Engineer: The target is bovine LYR motif-containing protein 4: MAASSRAQVLDLYRAMLRESKRFGAYNYRTYAIRRIRDAFRENKNVKDPVEIQALVNKAKRDLGIIRRQVHIGQMYSTDKLVIENQEKPRA

The starting design is a 73-residue minibinder: PVTMRDLKQMKADFDTAVEAGDKKTALRVLRQYIRAANILYPVLEKLDDDDNRKEIFSLGVEINDRLAAFMNQ

Structure prediction before any mutation:
Amino acid sequence: MAASSRAQVLDLYRAMLRESKRFGAYNYRTYAIRRIRDAFRENKNVKDPVEIQALVNKAKRDLGIIRRQVHIGQMYSTDKLVIENQEKPRA
Amino acid sequence: PVTMRDLKQMKADFDTAVEAGDKKTALRVLRQYIRAANILYPVLEKLDDDDNRKEIFSLGVEINDRLAAFMNQ
């Protein structure tokens, strides 16, 4: 049981990184990726099974948030706000 | 120059548009917010201002969640 929870945390972090790269907006994408990397670094040495399960639960919530925010951005604003896919205005 | 005060005002304008039932204005303000945030965010990176970068992300999440709820009515 506990061994699969550690692998699950790693899989969830990888999924969060993959999903965050889909953000159209630079600030969302950059902040999300940095936060996920910081969380991975901070928690890579956690070995307590209770703490690992808490990390799984938080990562599931965070992945859901990221997916929802990516989906909303794509649904309502992406065709008007594809600043990173179009040349930045001379900035 | 774009400031955190400008972003917070755009959030307030967005909330006003949602309260008025004005989907077109709400989307326009969202575009303005994202454009402004993209201008401000690199400045905050240079200043190593993590608190305000976190706040920009949080404001954006709040705006998006309210927009999705509004559009699904």

Where do they meet?

Analyst: Binder helices 2 and 3 lie against a mostly helical site. There the target offers tyrosines Y26, Y28, Y31 and Y76, nonpolar I72, polar N27 and Q69, and positively charged R34 and R68. All structures and binding outcomes here are computed, not measured.

Engineer: On binder helix 2, I34 grazes target A25 and S77; on helix 3, F57 rests against target Y28 and Y31. Does I34L with F57I do anything to binding?

Analyst: Yes, it greatly weakens predicted binding. L34 meets target Y28 and T78, and I57 meets target N27, Y28 and Y31, but binder Y41 loses its packing against target T30 and Y31. A branched chain may fit the tyrosines less well than a flat ring, though either swap could be responsible.

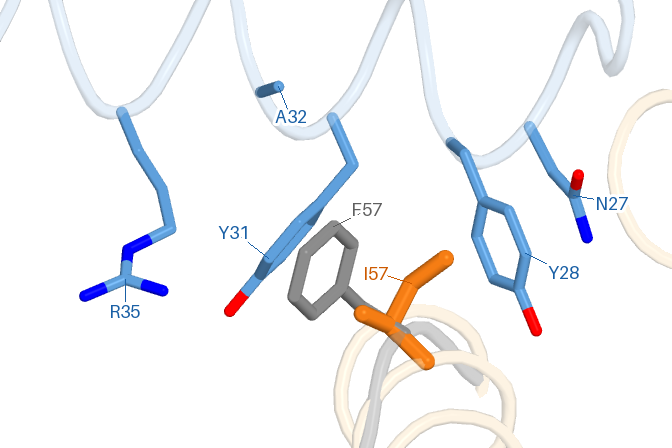
F57I beside target N27, Y28 and Y31, with the old side chain gray, the new one orange and target residues blue. Each close-up shows one of several predicted models, with close polar atoms joined by dashes; only those that persist from model to model count as bonds in the text.

Engineer: Binder K8 on helix 1 and S58 on helix 3 have no lasting target contact, while R53 on helix 3 sits near target R34. Rate K8R, R53Q and S58Q together.

Analyst: Neutral, by prediction, so the starting design stays. Q53 touches target Y31 and hydrogen-bonds to target R34. Removing a positive charge beside another looks helpful, yet this combination shows no benefit.

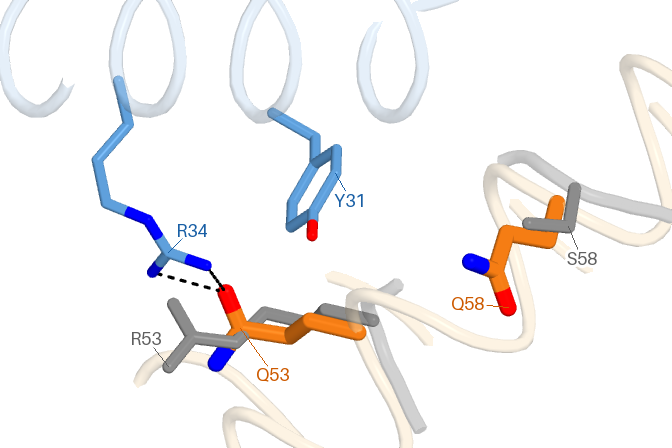
R53Q and S58Q, with target Y31 and R34.

Engineer: The binder's R35, on helix 2, has no steady partner on the target. Does R35K bring stronger binding?

Analyst: No, predicted binding about matches the starting design's. K35 keeps the charge and also finds no partner, which probably explains it.

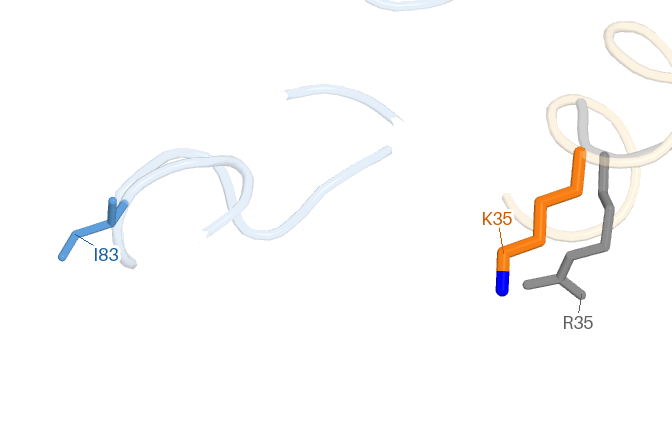
Binder R35K, with target I83.

Engineer: Binder P42, on helix 2, only brushes target Y26. A colleague asks how pairing P42K with R35K compares with the start. Your opinion?

Analyst: Modelled binding is comparable. K35 stays free, while K42 meets target Y26 and Q86 but approaches the like charge of target K88. Gains and losses may cancel.

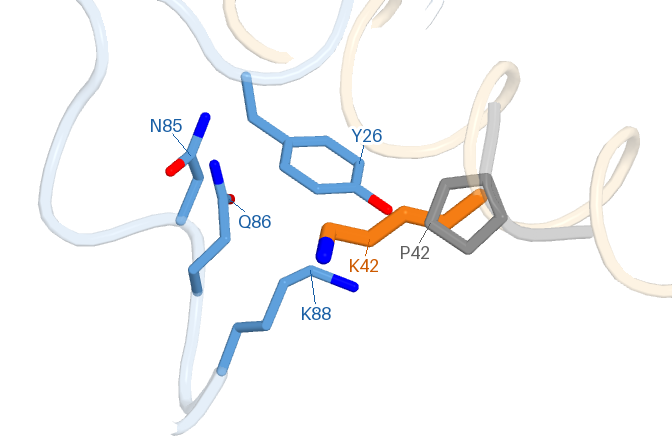
P42K, with target Y26, Q86 and K88.

Engineer: Identify the impact of combining R35K, P42K and R53Q, replacing the unpartnered arginine, the proline by target Y26 and the arginine by target R34.

Analyst: Predicted binding strength increases, and this becomes the working design. K42 lies against target Y26, and Q53 touches target Y31 and hydrogen-bonds to target R34. Only R53Q separates this from the previous variant, so relief of charge repulsion plausibly helps. It seems to depend on context, since the earlier variant containing R53Q gains nothing.

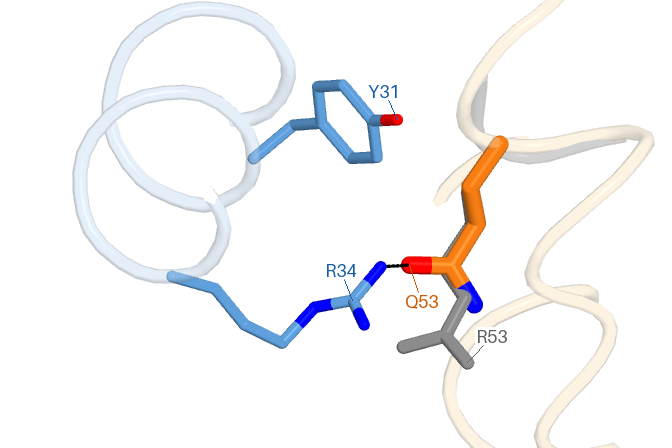
R53Q, with target Y31 and R34.

Engineer: Binder E45, on helix 2, touches and hydrogen-bonds to target Y26; K54, on helix 3, leans on target Y31. Does E45F with K54R change binding?

Analyst: Yes, it is predicted to weaken sharply. The binder shifts, F45 meets target T30 instead, and R54 sits near the target's positive R35. The lost hydrogen bond and the repulsion could both contribute.

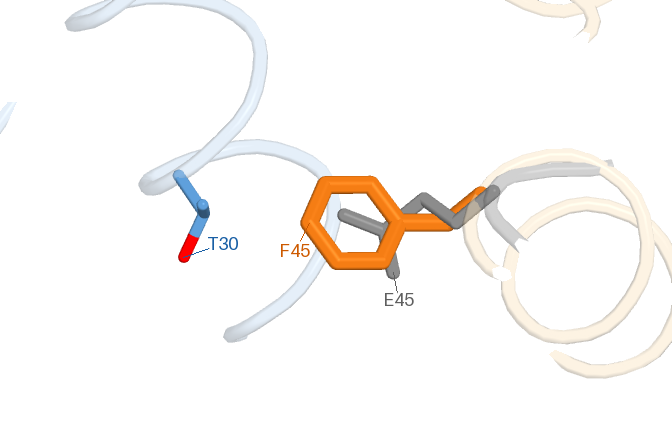
E45F by target T30, with the old binder laid onto the new pose.

Engineer: On helix 2, binder Y41 contacts target Y26, N27, T30 and Y31. On helix 3, Q53 engages target Y31 and R34, and A68 touches target I72. Rate Y41N, Q53F and A68Y together.

Analyst: Very harmful, the predictions say. N41 reaches only target Y26 and N27. F53 keeps both neighbours but loses the hydrogen bond to target R34, and Y68 spreads over target I72, M75 and Y76. The new rings may fit poorly, but no single swap can be blamed.

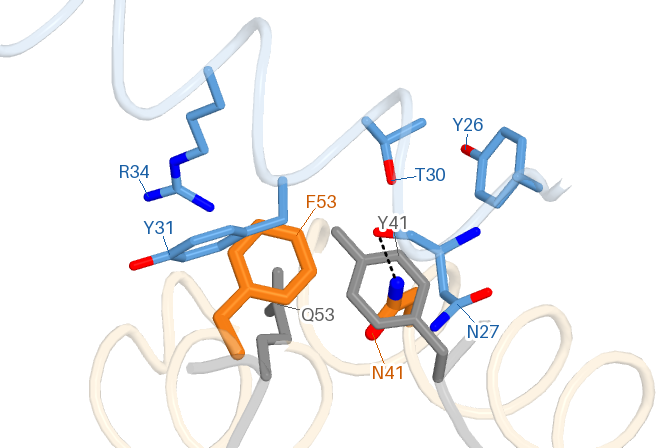
Y41N and Q53F, with target Y26, N27, T30, Y31 and R34.

Engineer: In the working design, I34 lacks a stable target contact, and V61 on helix 3 touches target Q69. Does I34M with V61T strengthen binding?

Analyst: No, computed binding stays level. M34 reaches target Y28 and V82 without evident benefit. T61 still touches target Q69, probably because threonine is shaped much like valine.

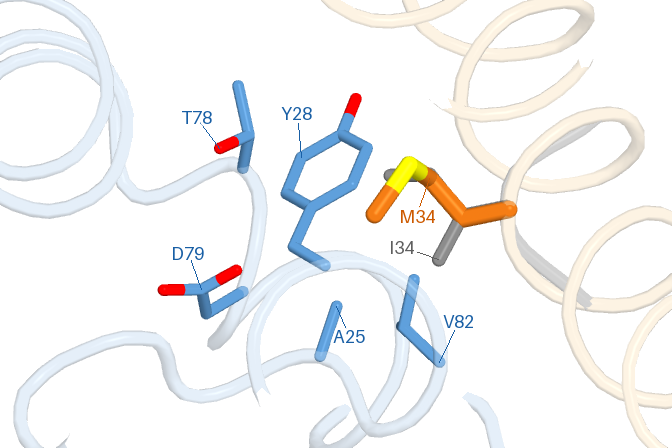
I34M near target Y28 and V82, with the old binder laid onto the new pose.

Engineer: Binder K54 rests on target Y31. My colleague wonders where K54W stands against the working design. What do you think?

Analyst: It is expected to bind far more poorly. W54 still touches target Y31, so the contacts don't explain the drop. The position may suit a slender, flexible chain better than a bulky ring.

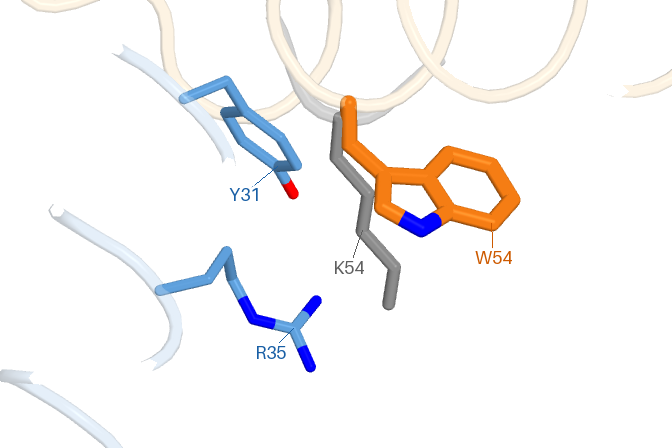
K54W, with target Y31 and R35.

Engineer: Binder K42 lies against target Y26. Identify the impact of K42Y.

Analyst: Predicted binding strength is essentially unaffected. Y42 instead meets P89, R90 and A91 in the target's tail, perhaps trading one modest contact for another. Lysine stays.

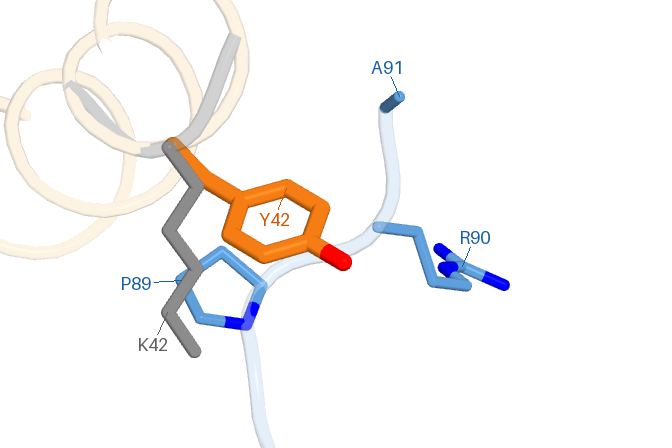
K42Y near target P89, R90 and A91, with the old binder laid onto the new pose.

Engineer: Binder Q53 touches target Y31 and hydrogen-bonds to target R34. Does Q53M do anything at all?

Analyst: Not really; it is neutral in the prediction. M53 keeps the contact with target Y31 without the hydrogen bond. That suggests a flexible, uncharged chain matters more here than the bond does.

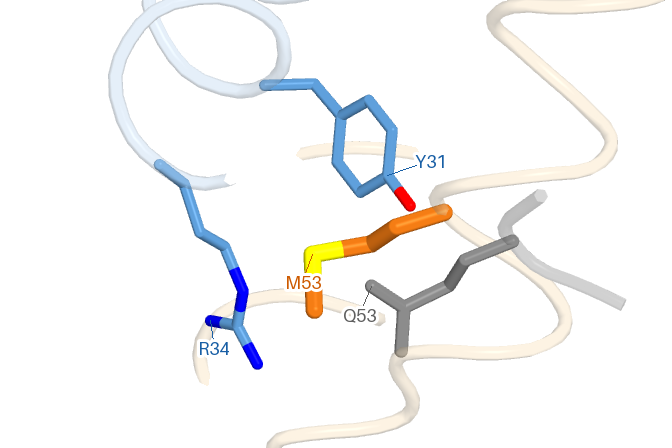
Q53M, with target Y31 and R34.

Engineer: Binder A12, on helix 1, has no steady target contact, and N38, on helix 2, now only skims target Y26 and N27. Rate A12E with N38D.

Analyst: Beneficial, by prediction, and both swaps join the working design. D38 hydrogen-bonds to the backbone of target Y26 and N27 and to that asparagine's side chain. A carboxylate suits the exposed backbone NH groups at the start of a helix, which may explain the gain. E12 finds no partner, but an indirect contribution remains possible.

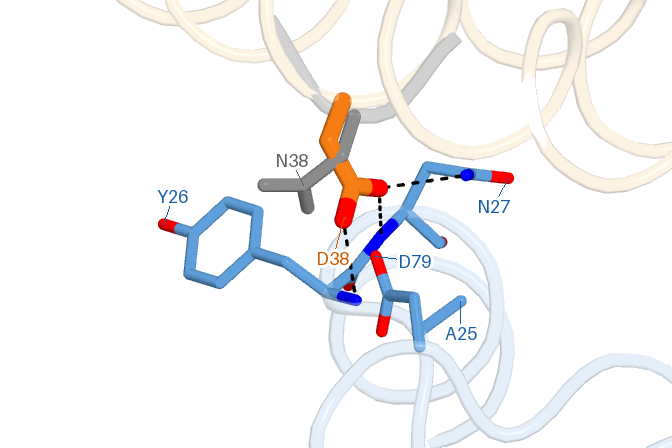
N38D near target A25, Y26 and N27, with the old binder laid onto the new pose.

Engineer: Along binder helix 2, L30 touches target Y76, Y41 spans target Y26, N27, T30 and Y31, and K42 touches target Y26. Do L30R, Y41G and K42P together give stronger binding?

Analyst: No, modelled binding roughly matches the working design, which stays. R30 hydrogen-bonds to the backbone of target Y76, P42 touches target Y26, and G41 hardly reaches target N27. Binder E45 also loses its hold on target Y26. Either the other swaps compensate or binder Y41 matters less than its broad contact suggests.

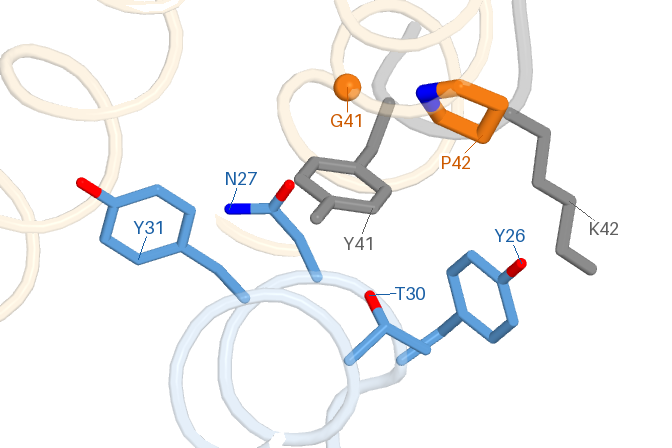
Y41G and K42P, with target Y26, N27, T30 and Y31.

Engineer: A colleague asks about L30W alone, replacing the leucine against target Y76. Is binding poorer, stronger or comparable?

Analyst: It is predicted to be stronger, and W30 enters the working design. It rests on the same tyrosine, while binder I34 gains contact with target Y28 and binder D38 with target A25. The broad indole ring probably covers target Y76 better than leucine does.

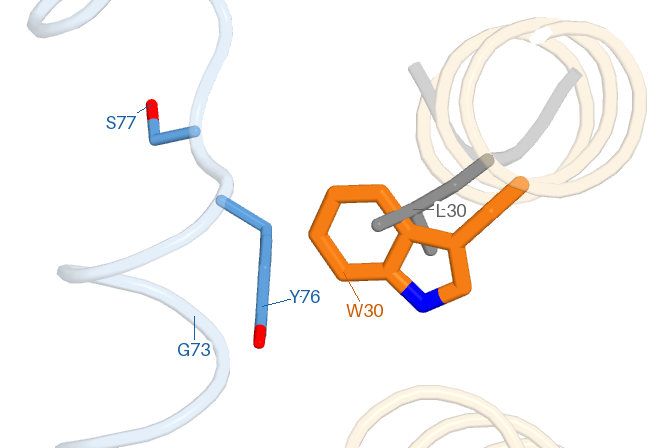
L30W, with target G73, Y76 and S77.

Engineer: Binder N64, on helix 3, hydrogen-bonds to target Y28 and Q69 and touches target I72. Identify the impact of N64A.

Analyst: Computed binding strength decreases. A64 retains the contact with target I72 but can make neither hydrogen bond. The amide probably helps by bridging two target helices.

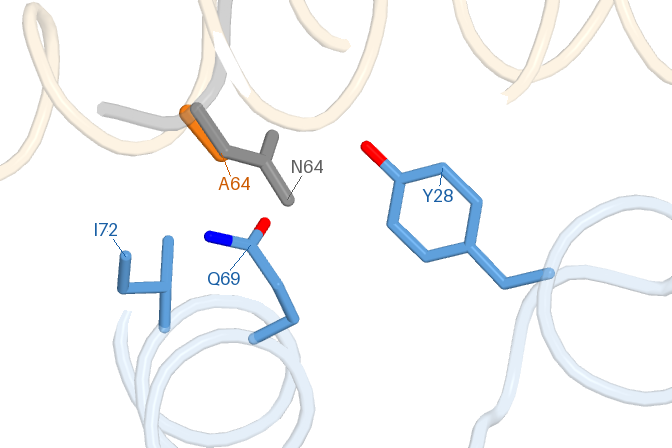
N64A, with target Y28, Q69 and I72.

Engineer: Binder W30 covers target Y76, and binder D38 engages target A25, Y26 and N27. Does W30R with D38N alter binding?

Analyst: Not appreciably, in the prediction. R30 hydrogen-bonds to the backbone of target Y76, while N38 touches target Y26 and keeps a bond to the backbone of target N27. Both positions appear to allow another way of holding the same partners, though the pair's separate effects are unknown.

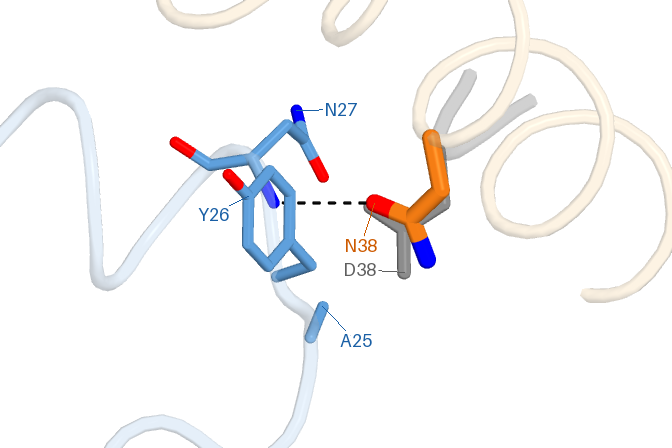
D38N, with target A25, Y26 and N27.

Engineer: On binder helix 3, D50 forms a salt bridge with target R34, and the backbone of G60 hydrogen-bonds to target Y28. Rate D50Q and G60D together with W30D, which replaces the ring on target Y76.

Analyst: Very harmful, by prediction. No reliable bound arrangement emerges, so new contacts can't be described. Losing the ring, losing the salt bridge and crowding a charge against target Y28 are all plausible causes.

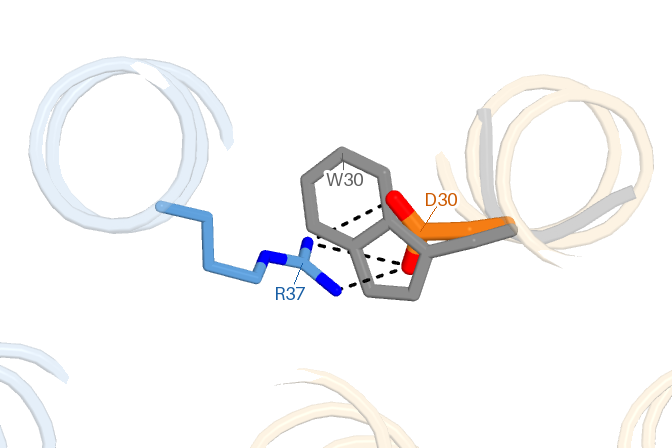
W30D and target R37, with the old binder laid onto the new pose.

Engineer: Binder Q53 still touches target Y31 and hydrogen-bonds to target R34. Does Q53Y bring stronger binding?

Analyst: No, predicted binding weakens. Y53 touches both residues without the hydrogen bond, and binder K54 loses contact with target Y31. Since methionine does without that bond, the likelier cause is a rigid ring crowding out the neighbouring lysine.

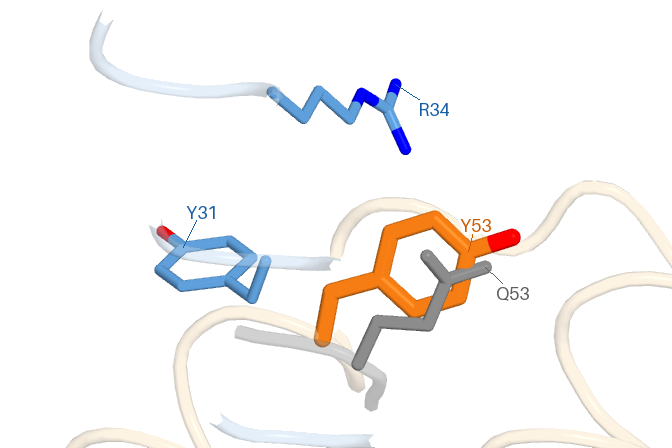
Q53Y, with target Y31 and R34.

Engineer: Which design comes out best overall?

Analyst: The one carrying A12E, L30W, R35K, N38D, P42K and R53Q. Its interface is confidently modelled, and it is predicted to bind far better than the start: PVTMRDLKQMKEDFDTAVEAGDKKTALRVWRQYIKAADILYKVLEKLDDDDNQKEIFSLGVEINDRLAAFMNQ

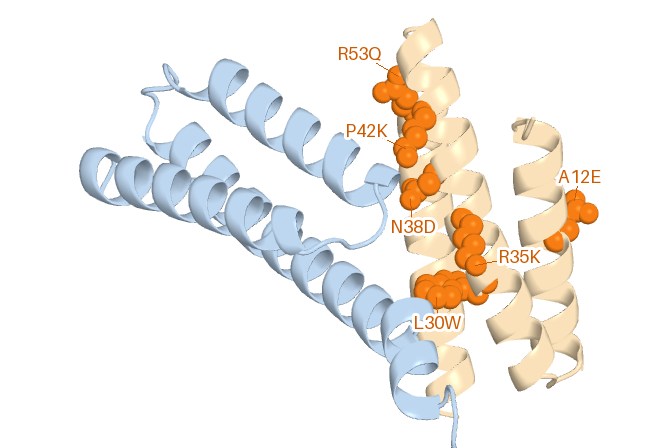
The whole final complex, with the target pale blue, the binder pale orange and side chains that differ from the start as orange spheres.

Engineer: What does this target want from a binder?

Analyst: On binder helix 2, the predictions favor tryptophan at 30 against target Y76 and a short hydrogen-bond acceptor, aspartate, at 38 against the backbone of target Y26 and N27. Arginine at 30 paired with asparagine at 38 does about as well. On helix 3, they favor flexible, uncharged glutamine or methionine at 53 beside target R34, lysine at 54 along target Y31, and asparagine at 64 linking target Y28 and Q69.

Less certainly, because the evidence comes from combined swaps, they favor keeping binder E45 bonded to target Y26, D50 paired with target R34, F57 among the target's tyrosines, and tiny G60 beside target Y28. Binder positions 35 and 42 are fairly tolerant, and even Y41 can go in one combination.

They disfavor aromatic bulk at 53 or 54 and removal of the amide at 64. Positive charge facing target R34 or R35 also looks worth avoiding, and extra contacts with the target's tail bring no evident gain in predicted binding.